# Designing a minibinder for a DUF488 domain-containing protein

The surface covered by the binder consisted of arginine-rich loops and a neighbouring helical stretch carrying an exposed leucine among polar side chains. It belonged to a DUF488 domain-containing protein from the Terrabacteria group, and the binder was a helical miniprotein of 87 residues. All structures and binding effects were predicted by computation, with no experimental measurement.

Target sequence: MRVYTIGVYGWSAEHFITRLREEGVEMVVDTRQRRGVRGKEYRFANSLALQNLLRQHGIAYKYIKALAPPVSIRRVQKQIDTAGRVRKRDRESLSSDYITQYERLVLDRYDWSELEEIRKSGIQSIALLCVERNPEACHRSLIACRLQKIYGVEVYHLTP

Starting binder: EEEEERREELREMIEEALEYAADLIEDYEEDAGNYPAYRRLVRARRELRRAMRNPNLSLAELNAIFYDLMDEMDYFEEQVDAARAAQ

In silico complex, binder last:
């Protein structure tokens, strides 16, 4: 199984879908806490628009809210961003505090059998979706790292 | 049936947007005169709340009104950011 990661910021709808098709992605796994995306250029990633776009190109969609970062963890990173005057779309990395809490509260508690069922269903390539431009600034990289440790999957970070 | 599920997803996103907009409106009420976009934001939120109560709107029509509020929130926050940079 191949595990890709992909964000929203910096992509157009055309480049986003073309890249997923070029890599042979079979399913997008949406891990966002909020599925509405601000900015006219990113409307393609709004949940309804995204599902229509993926369906038009034969790519399955699955939402796993259990992998979304809880509000409390997101607040910690937002406070750090604000103090450093960094916008979410310009963030380059996650704080060590965020990483520790996300691993403990989310990844250590998640029932990974749901993703194993995806693999057993015959899907051999998935893309973990969140919004951030840089995978190091996003929980999607932490999910991918855990999947690599648990299942030995190949991981590829797609960037604009 | 699939359409009703999509409407419920849209309602969830709308409720989040309405709540966020309400917080912005409250936080800046005393400074409303400093932000040309403030009244537009208030109006956009009101229009979306009205649309939520209209059973005759199509999914596409409701979604467009949702995007109108999302755009007005972006526009308002740009004004707030610009005002902070000028200080």

At the start, binder helix 1 lay against target Arg34 to Gly36 and the region from Asn46 to Asn52, while helix 3 brought acidic side chains to target Arg38, Lys40 and Arg43. Each mutant was made from the running best, initially this starting binder.

## 1. Glu2Asp and Glu9Ser

Following Glu2Asp and Glu9Ser, predicted affinity for the target increased relative to the starting binder. In helix 1, Glu2 had only grazed target Arg55, whereas Asp2 formed a salt bridge with it. Glu9 had hydrogen-bonded to target Ser47 and Gln51 and rested against Leu48; the smaller Ser9 kept only the Ser47 bond.

Elsewhere, binder Glu5 paired with target Arg35, and binder Leu59 and Asn63 reached target Leu48. A smaller residue at position 9 may have let the surfaces settle together, although this mutant did not separate the substitutions. Both were carried forward.

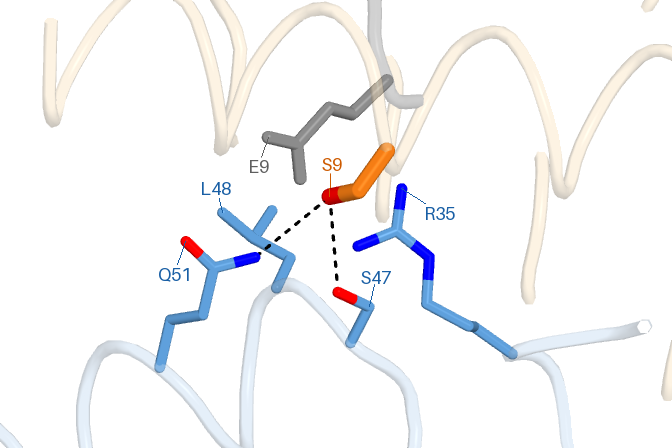
Glu9Ser is shown with target Arg35, Ser47, Leu48 and Gln51, with the old side chain gray, the new one orange and target residues blue. The close-ups each come from a single predicted structure, whose polar contacts are dashed; only those that persist from model to model count as bonds in the text.

## 2. Asp2Phe, Arg6Gln, Met13Leu and Glu16Gln

Under Asp2Phe, Arg6Gln, Met13Leu and Glu16Gln, all in helix 1, computed affinity went up. Phe2 lay against target Arg55 in place of the salt bridge. Gln6 kept contact with target Leu48, lost Gln51 and removed a positive charge near Arg55. Met13 had touched target Arg35, Gly36, Asn46 and Ser47, while Leu13 retained only Asn46. Gln16 stayed against target Arg34 and added packing and a backbone hydrogen bond at Gly36.

Binder Ser9 gained contact with target Leu48, binder Tyr67 a hydrogen bond to target Asn46, and binder Asp74 a salt bridge to target Arg43. The recent contacts of binder Glu5, Leu59 and Asn63 disappeared. Reduced repulsion and the backbone bond were plausible contributors, but the gain belonged to the whole set, which was carried forward.

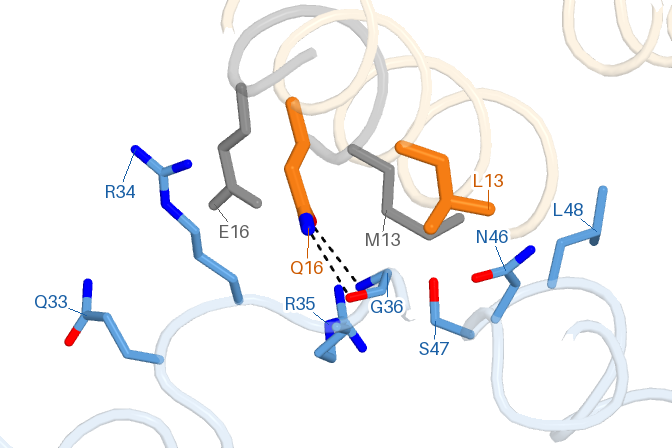
Met13Leu and Glu16Gln are shown with target Gln33 to Gly36 and Asn46 to Leu48.

## 3. Asp74Ser

For the Asp74Ser mutant, predicted affinity declined. Asp74, in helix 3, had formed salt bridges with target Arg38 and Arg43. Serine only brushed target Lys40 and Arg43, and binder Met73 lost contact with target Arg38. This basic patch probably needed the negative charge, which a hydroxyl could not supply. Asp74 was retained.

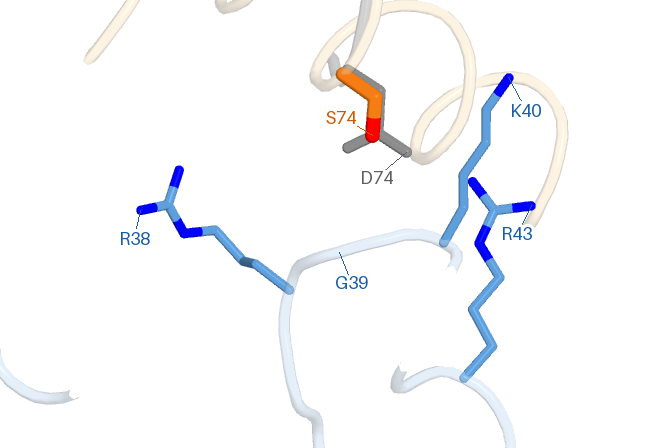
Asp74Ser is shown with target Arg38, Gly39, Lys40 and Arg43.

## 4. Phe66Thr

The Phe66Thr mutant, set against the running best, was predicted to be a much weaker binder. Phe66, in helix 3, had made only marginal contact with target Asn46, and threonine made no lasting contact. Binder Ser9 lost target Leu48, while binder Glu5 and Asn63 regained target Arg35 and Leu48, respectively.

These contacts did not explain so large a loss. The aromatic ring may have supported the binder's own helical packing, a role poorly suited to small, β-branched threonine. Phe66 stayed.

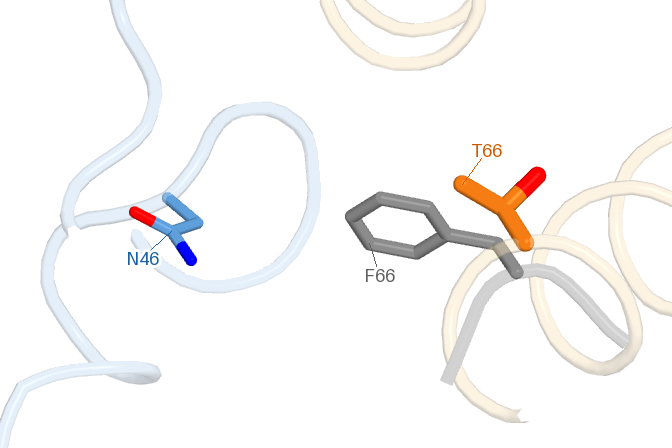
Phe66Thr is shown with target Asn46.

## 5. Phe2Lys and Tyr67His

The binder with Phe2Lys and Tyr67His was predicted to underperform the running best by a wide margin. Phe2 had rested on target Arg55, while Tyr67, in helix 3, had lain against target Arg43 and hydrogen-bonded to Asn46. The mutant could not be placed reliably, so its contacts were unknown. Lysine may have repelled Arg55, and histidine may have lacked tyrosine's reach. Neither was kept.

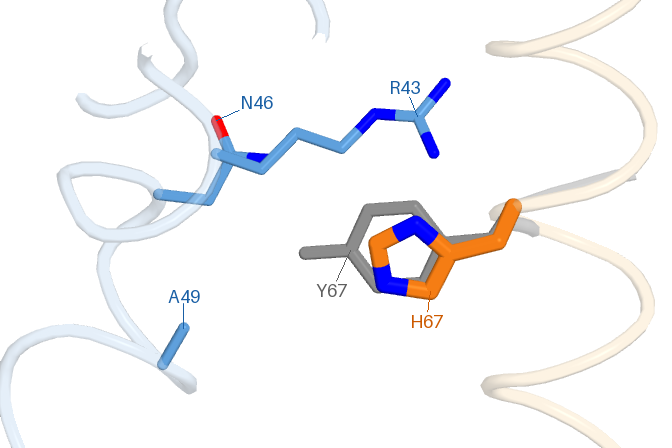
Tyr67His, laid onto the earlier design's pose, is shown with target Arg43, Asn46 and Ala49.

## 6. Glu12Gln, Gln16Leu, Met70Arg and Asp74Glu

Following Glu12Gln, Gln16Leu, Met70Arg and Asp74Glu, modelled affinity decreased sharply, and no dependable binding geometry emerged. In helix 1, the substitutions removed the charge that had paired Glu12 with target Arg35 and the amide that had bonded Gln16 to target Gly36. In helix 3, they put a positive charge where Met70 had touched target Arg38 and lengthened the acid that had bridged target Arg38 and Arg43. Any of these could have contributed, and the set was discarded.

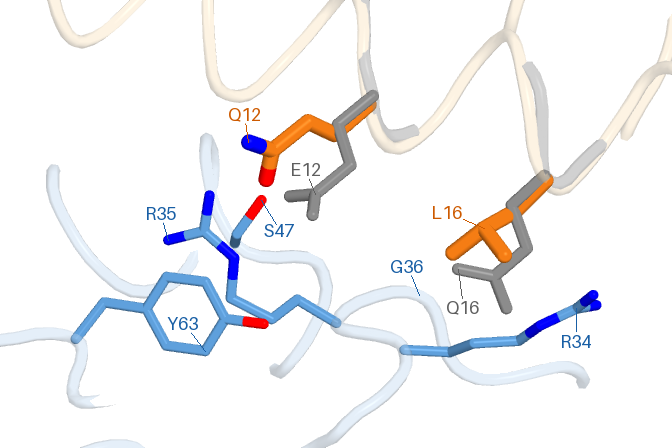
Gln16Leu and Glu12Gln, laid onto the earlier design's pose, are shown with target Arg34, Arg35, Gly36 and Ser47.

## 7. Met70Pro

Under Met70Pro, predicted affinity held roughly steady. Methionine had packed against target Arg38, whereas proline only skimmed Arg38 and Arg43; binder Asn63 also gained contact with target Leu48. Proline usually disturbs a helix because it lacks a backbone amide hydrogen, and the contacts did not clearly explain its tolerance here. The running best kept Met70.

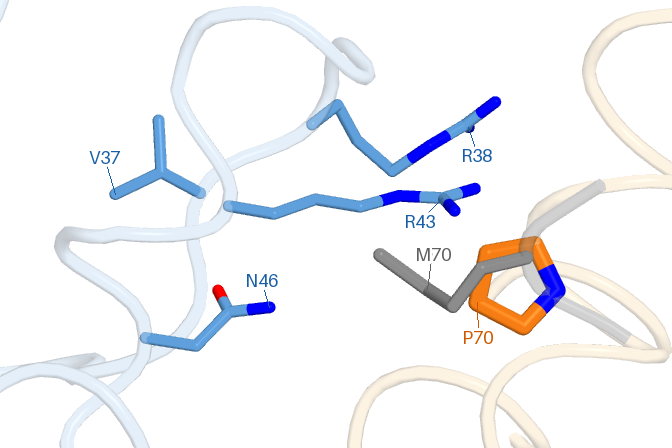
Met70Pro is shown with target Val37, Arg38, Arg43 and Asn46.

## 8. Glu19Val and Tyr67Arg

For the mutant with Glu19Val and Tyr67Arg, computed affinity declined steeply, leaving the bound arrangement uncertain. Glu19, in helix 1, had formed a salt bridge with target Arg34, and Tyr67 had engaged target Arg43 and Asn46. Both substitutions made the binder less negative, which probably suited this arginine-rich surface poorly. The pair was dropped.

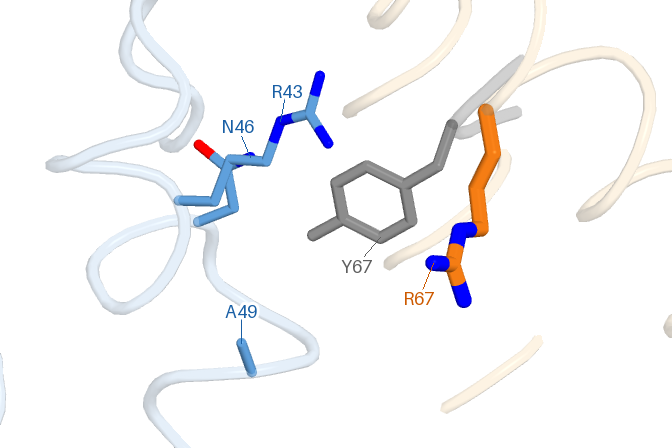
Tyr67Arg is shown with target Arg43, Asn46 and Ala49.

## 9. Ser9Ala

The Ser9Ala mutant was predicted to be a weaker binder than the running best. By this stage Ser9 lay against target Leu48 and hydrogen-bonded to Gln51. Alanine made only glancing contacts with target Ser47, Leu48 and Gln51. Since the two side chains differ only by a hydroxyl, that polar group appeared to be useful. Ser9 was retained.

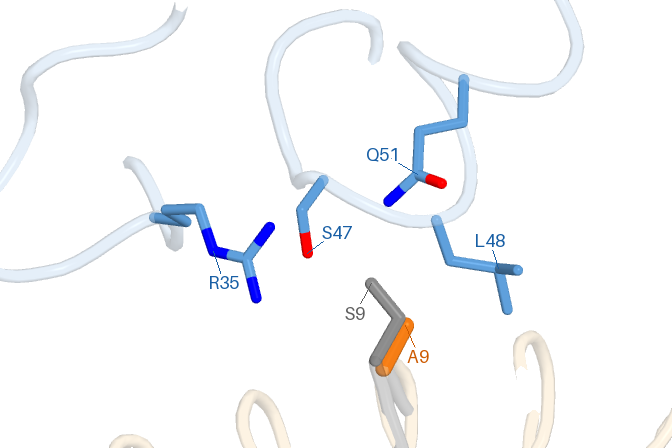
Ser9Ala is shown with target Arg35, Ser47, Leu48 and Gln51.

## 10. Gln6Tyr, Ser9Tyr, Gln16His and Glu77Gln

The binder with Gln6Tyr, Ser9Tyr, Gln16His and Glu77Gln fell far short of the running best in predicted binding and had no trustworthy placement. Gln6 and Ser9 had both touched target Leu48, where tyrosines may have been too bulky. Histidine might not have reproduced the bond from Gln16 to target Gly36, and neutralizing Glu77, in helix 3, removed a salt-bridge partner of target Arg38. The effects could not be separated, and none of the substitutions was kept.

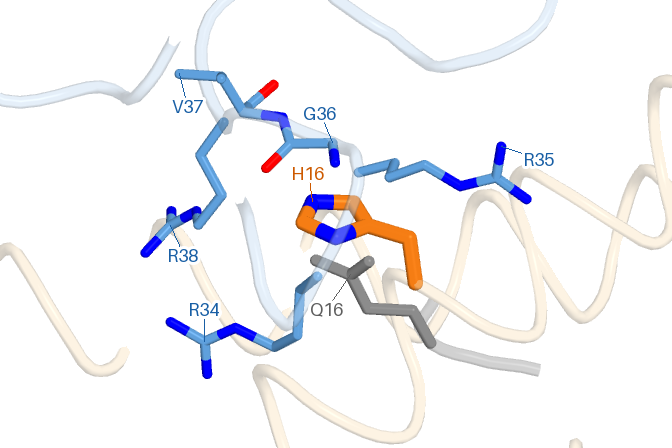
Gln16His is shown with target Arg34 to Arg38.

## 11. Ser9Ala, Glu12Asp, Asp74Lys and Glu77His

Following Ser9Ala, Glu12Asp, Asp74Lys and Glu77His, predicted affinity decreased greatly, and the new contacts could not be assigned. Ser9Ala had already been unfavorable alone, and Glu12Asp shortened the acid that had reached target Arg35. Asp74 and Glu77 had both paired with target Arg38, so reversing one charge and removing the other plausibly turned attraction into repulsion. The running best was unchanged.

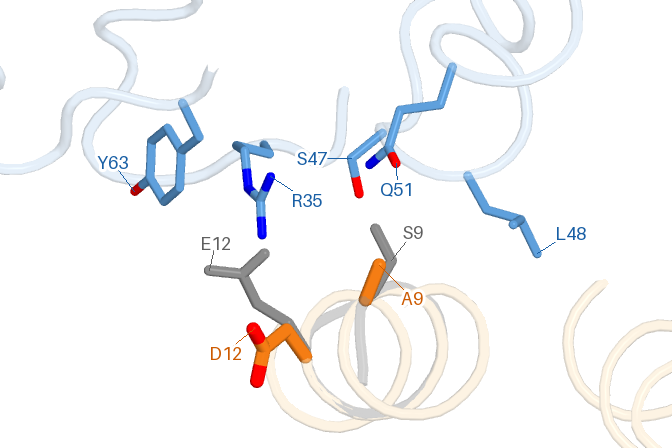
Glu12Asp and Ser9Ala, laid onto the earlier design's pose, are shown with target Arg35, Ser47, Leu48 and Gln51.

## 12. Gln6Tyr, Leu13Met, Gln16Met and Asn63Asp

Under Gln6Tyr, Leu13Met, Gln16Met and Asn63Asp, computed affinity went far down, with no reliable model of the complex. Gln6 had contacted target Leu48, Leu13 had contacted target Asn46, and Asn63, in helix 3, had just reached Leu48. Methionine could not replace the hydrogen bond from Gln16 to target Gly36, and added bulk or charge beside Leu48 may also have been costly. No single cause was isolated, and the set was dropped.

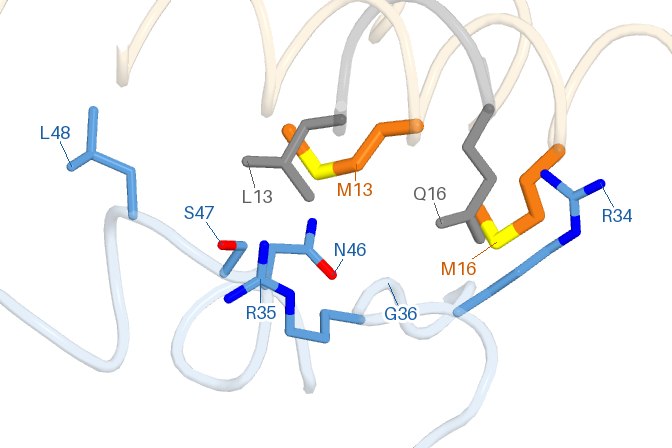
Gln16Met and Leu13Met are shown with target Arg34 to Gly36 and Asn46 to Leu48.

## 13. Glu12Phe and Leu13Phe

For the mutant with Glu12Phe and Leu13Phe, predicted affinity declined severely, and its position on the target was unresolved. Glu12 had formed a salt bridge with target Arg35, and Leu13 had rested against target Asn46. The lost charge, crowding by adjacent rings, or both may have been responsible. Neither substitution was kept.

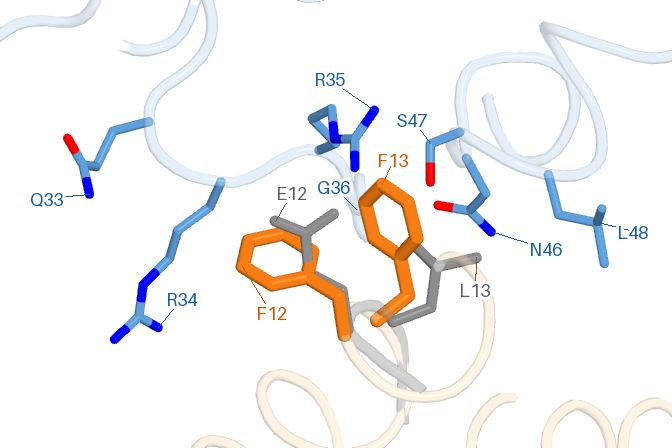
Leu13Phe and Glu12Phe, laid onto the earlier design's pose, are shown with target Gln33 to Gly36 and Asn46 to Leu48.

## 14. Phe2Ile

The Phe2Ile mutant, set against the running best, was predicted to be a roughly equivalent binder. Phenylalanine had lain against target Arg55, which isoleucine scarcely reached. This suggested that the ring's contact at the tip of helix 1 contributed little. Phe2 remained.

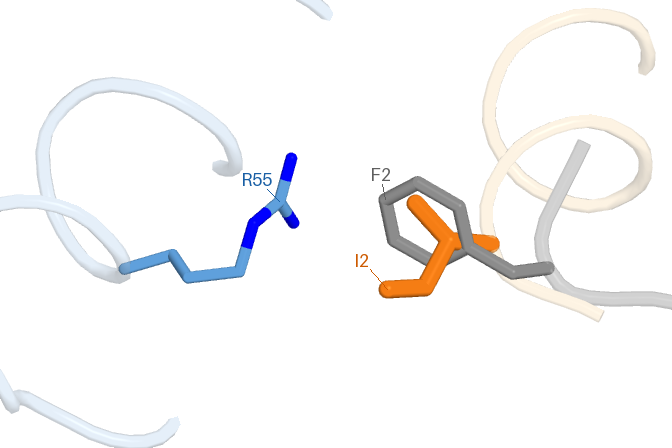
Phe2Ile is shown with target Arg55.

## 15. Tyr20Trp

The binder with Tyr20Trp was predicted to outbind the running best. Tyr20, in helix 1, had packed against target Arg38 and hydrogen-bonded to it. Tryptophan gave up that bond but spread across target Gly36, Val37 and Arg38. Broader coverage of the loop by the flat indole probably outweighed the lost bond. Trp20 was carried forward.

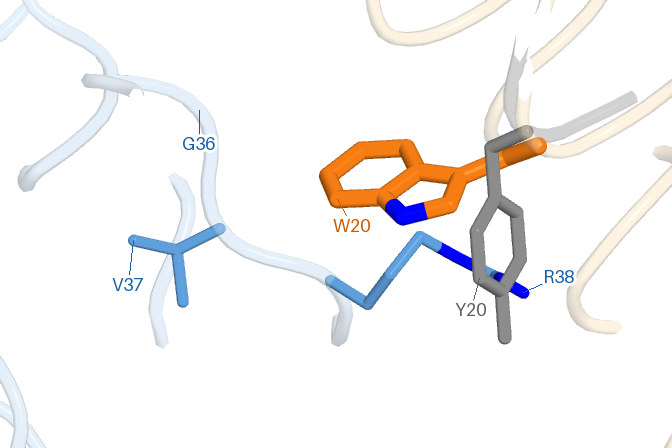
Tyr20Trp is shown with target Gly36, Val37 and Arg38.

## 16. Glu47Arg

Following Glu47Arg, modelled affinity stayed near that of the running best. Binder position 47 lay in helix 2, where neither side chain made persistent contact with the target. The charge reversal was probably tolerated because it was outside the interface. It was not carried forward.

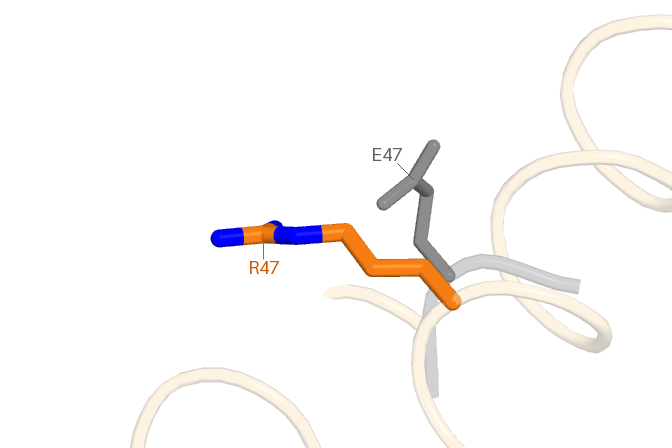
Glu47Arg is shown with no target residue near enough to be drawn.

## 17. Ser9Glu

Under Ser9Glu, predicted affinity went down sharply. Like serine, glutamate touched target Leu48 and hydrogen-bonded to Gln51, and it added packing and a salt bridge with target Arg35. The contacts alone therefore did not explain the loss. Accommodating and partly desolvating a larger, charged group may have cost more than the salt bridge returned. Ser9 stayed.

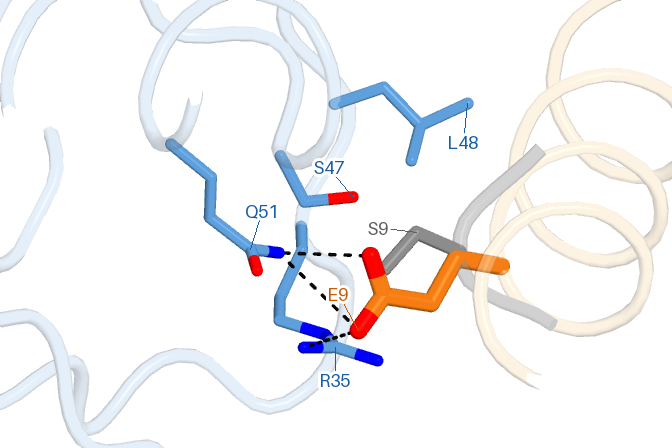
Ser9Glu is shown with target Arg35, Ser47, Leu48 and Gln51.

## The final design and what the target favored

The best design overall was mutant 15, with a confidently modelled interface and predicted binding far better than at the start. Relative to the starting binder, it carried Glu2Phe, Arg6Gln, Glu9Ser, Met13Leu, Glu16Gln and Tyr20Trp.

Final binder: EFEEEQRESLRELIEQALEWAADLIEDYEEDAGNYPAYRRLVRARRELRRAMRNPNLSLAELNAIFYDLMDEMDYFEEQVDAARAAQ

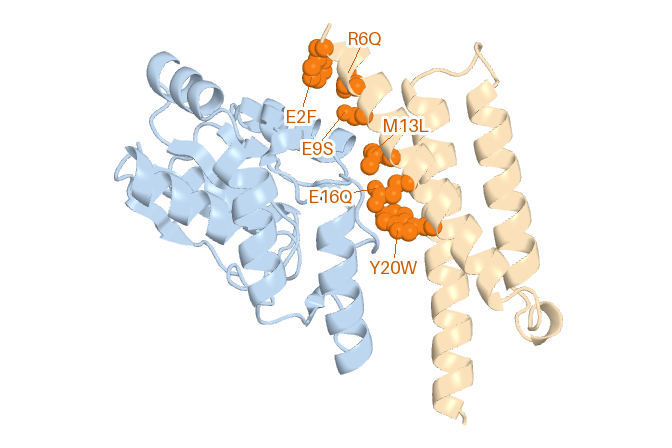
The final complex is shown with the target pale blue, the binder pale orange and side chains that differ from the start as orange spheres.

The predictions favored acidic side chains facing the target's arginines: binder Glu12 at Arg35, Glu19 at Arg34, Asp71 at Arg43, and Asp74 and Glu77 at Arg38. Of these, only Asp74 was tested alone. Packing surrounded these charges, with a broad aromatic at binder position 20 covering target Gly36 to Arg38, and binder Met70 and Met73 also against Arg38.

Beside target Leu48 and Gln51, the predictions favored a small polar residue at binder position 9, where serine surpassed both alanine and glutamate. Binder Gln6 and Leu10 also covered Leu48. Binder Gln16 bonded to the target Gly36 backbone, and binder Leu13 and Tyr67 met target Asn46, although support for these three came only from combined substitutions. Binder positions 2, 47 and 70 tolerated the single replacements tried.

The predictions argued against removing interface acids or replacing binder Phe66 with threonine and, less directly, against placing positive charges opposite the target's arginines or bulky rings at binder positions 6, 9, 12 and 13.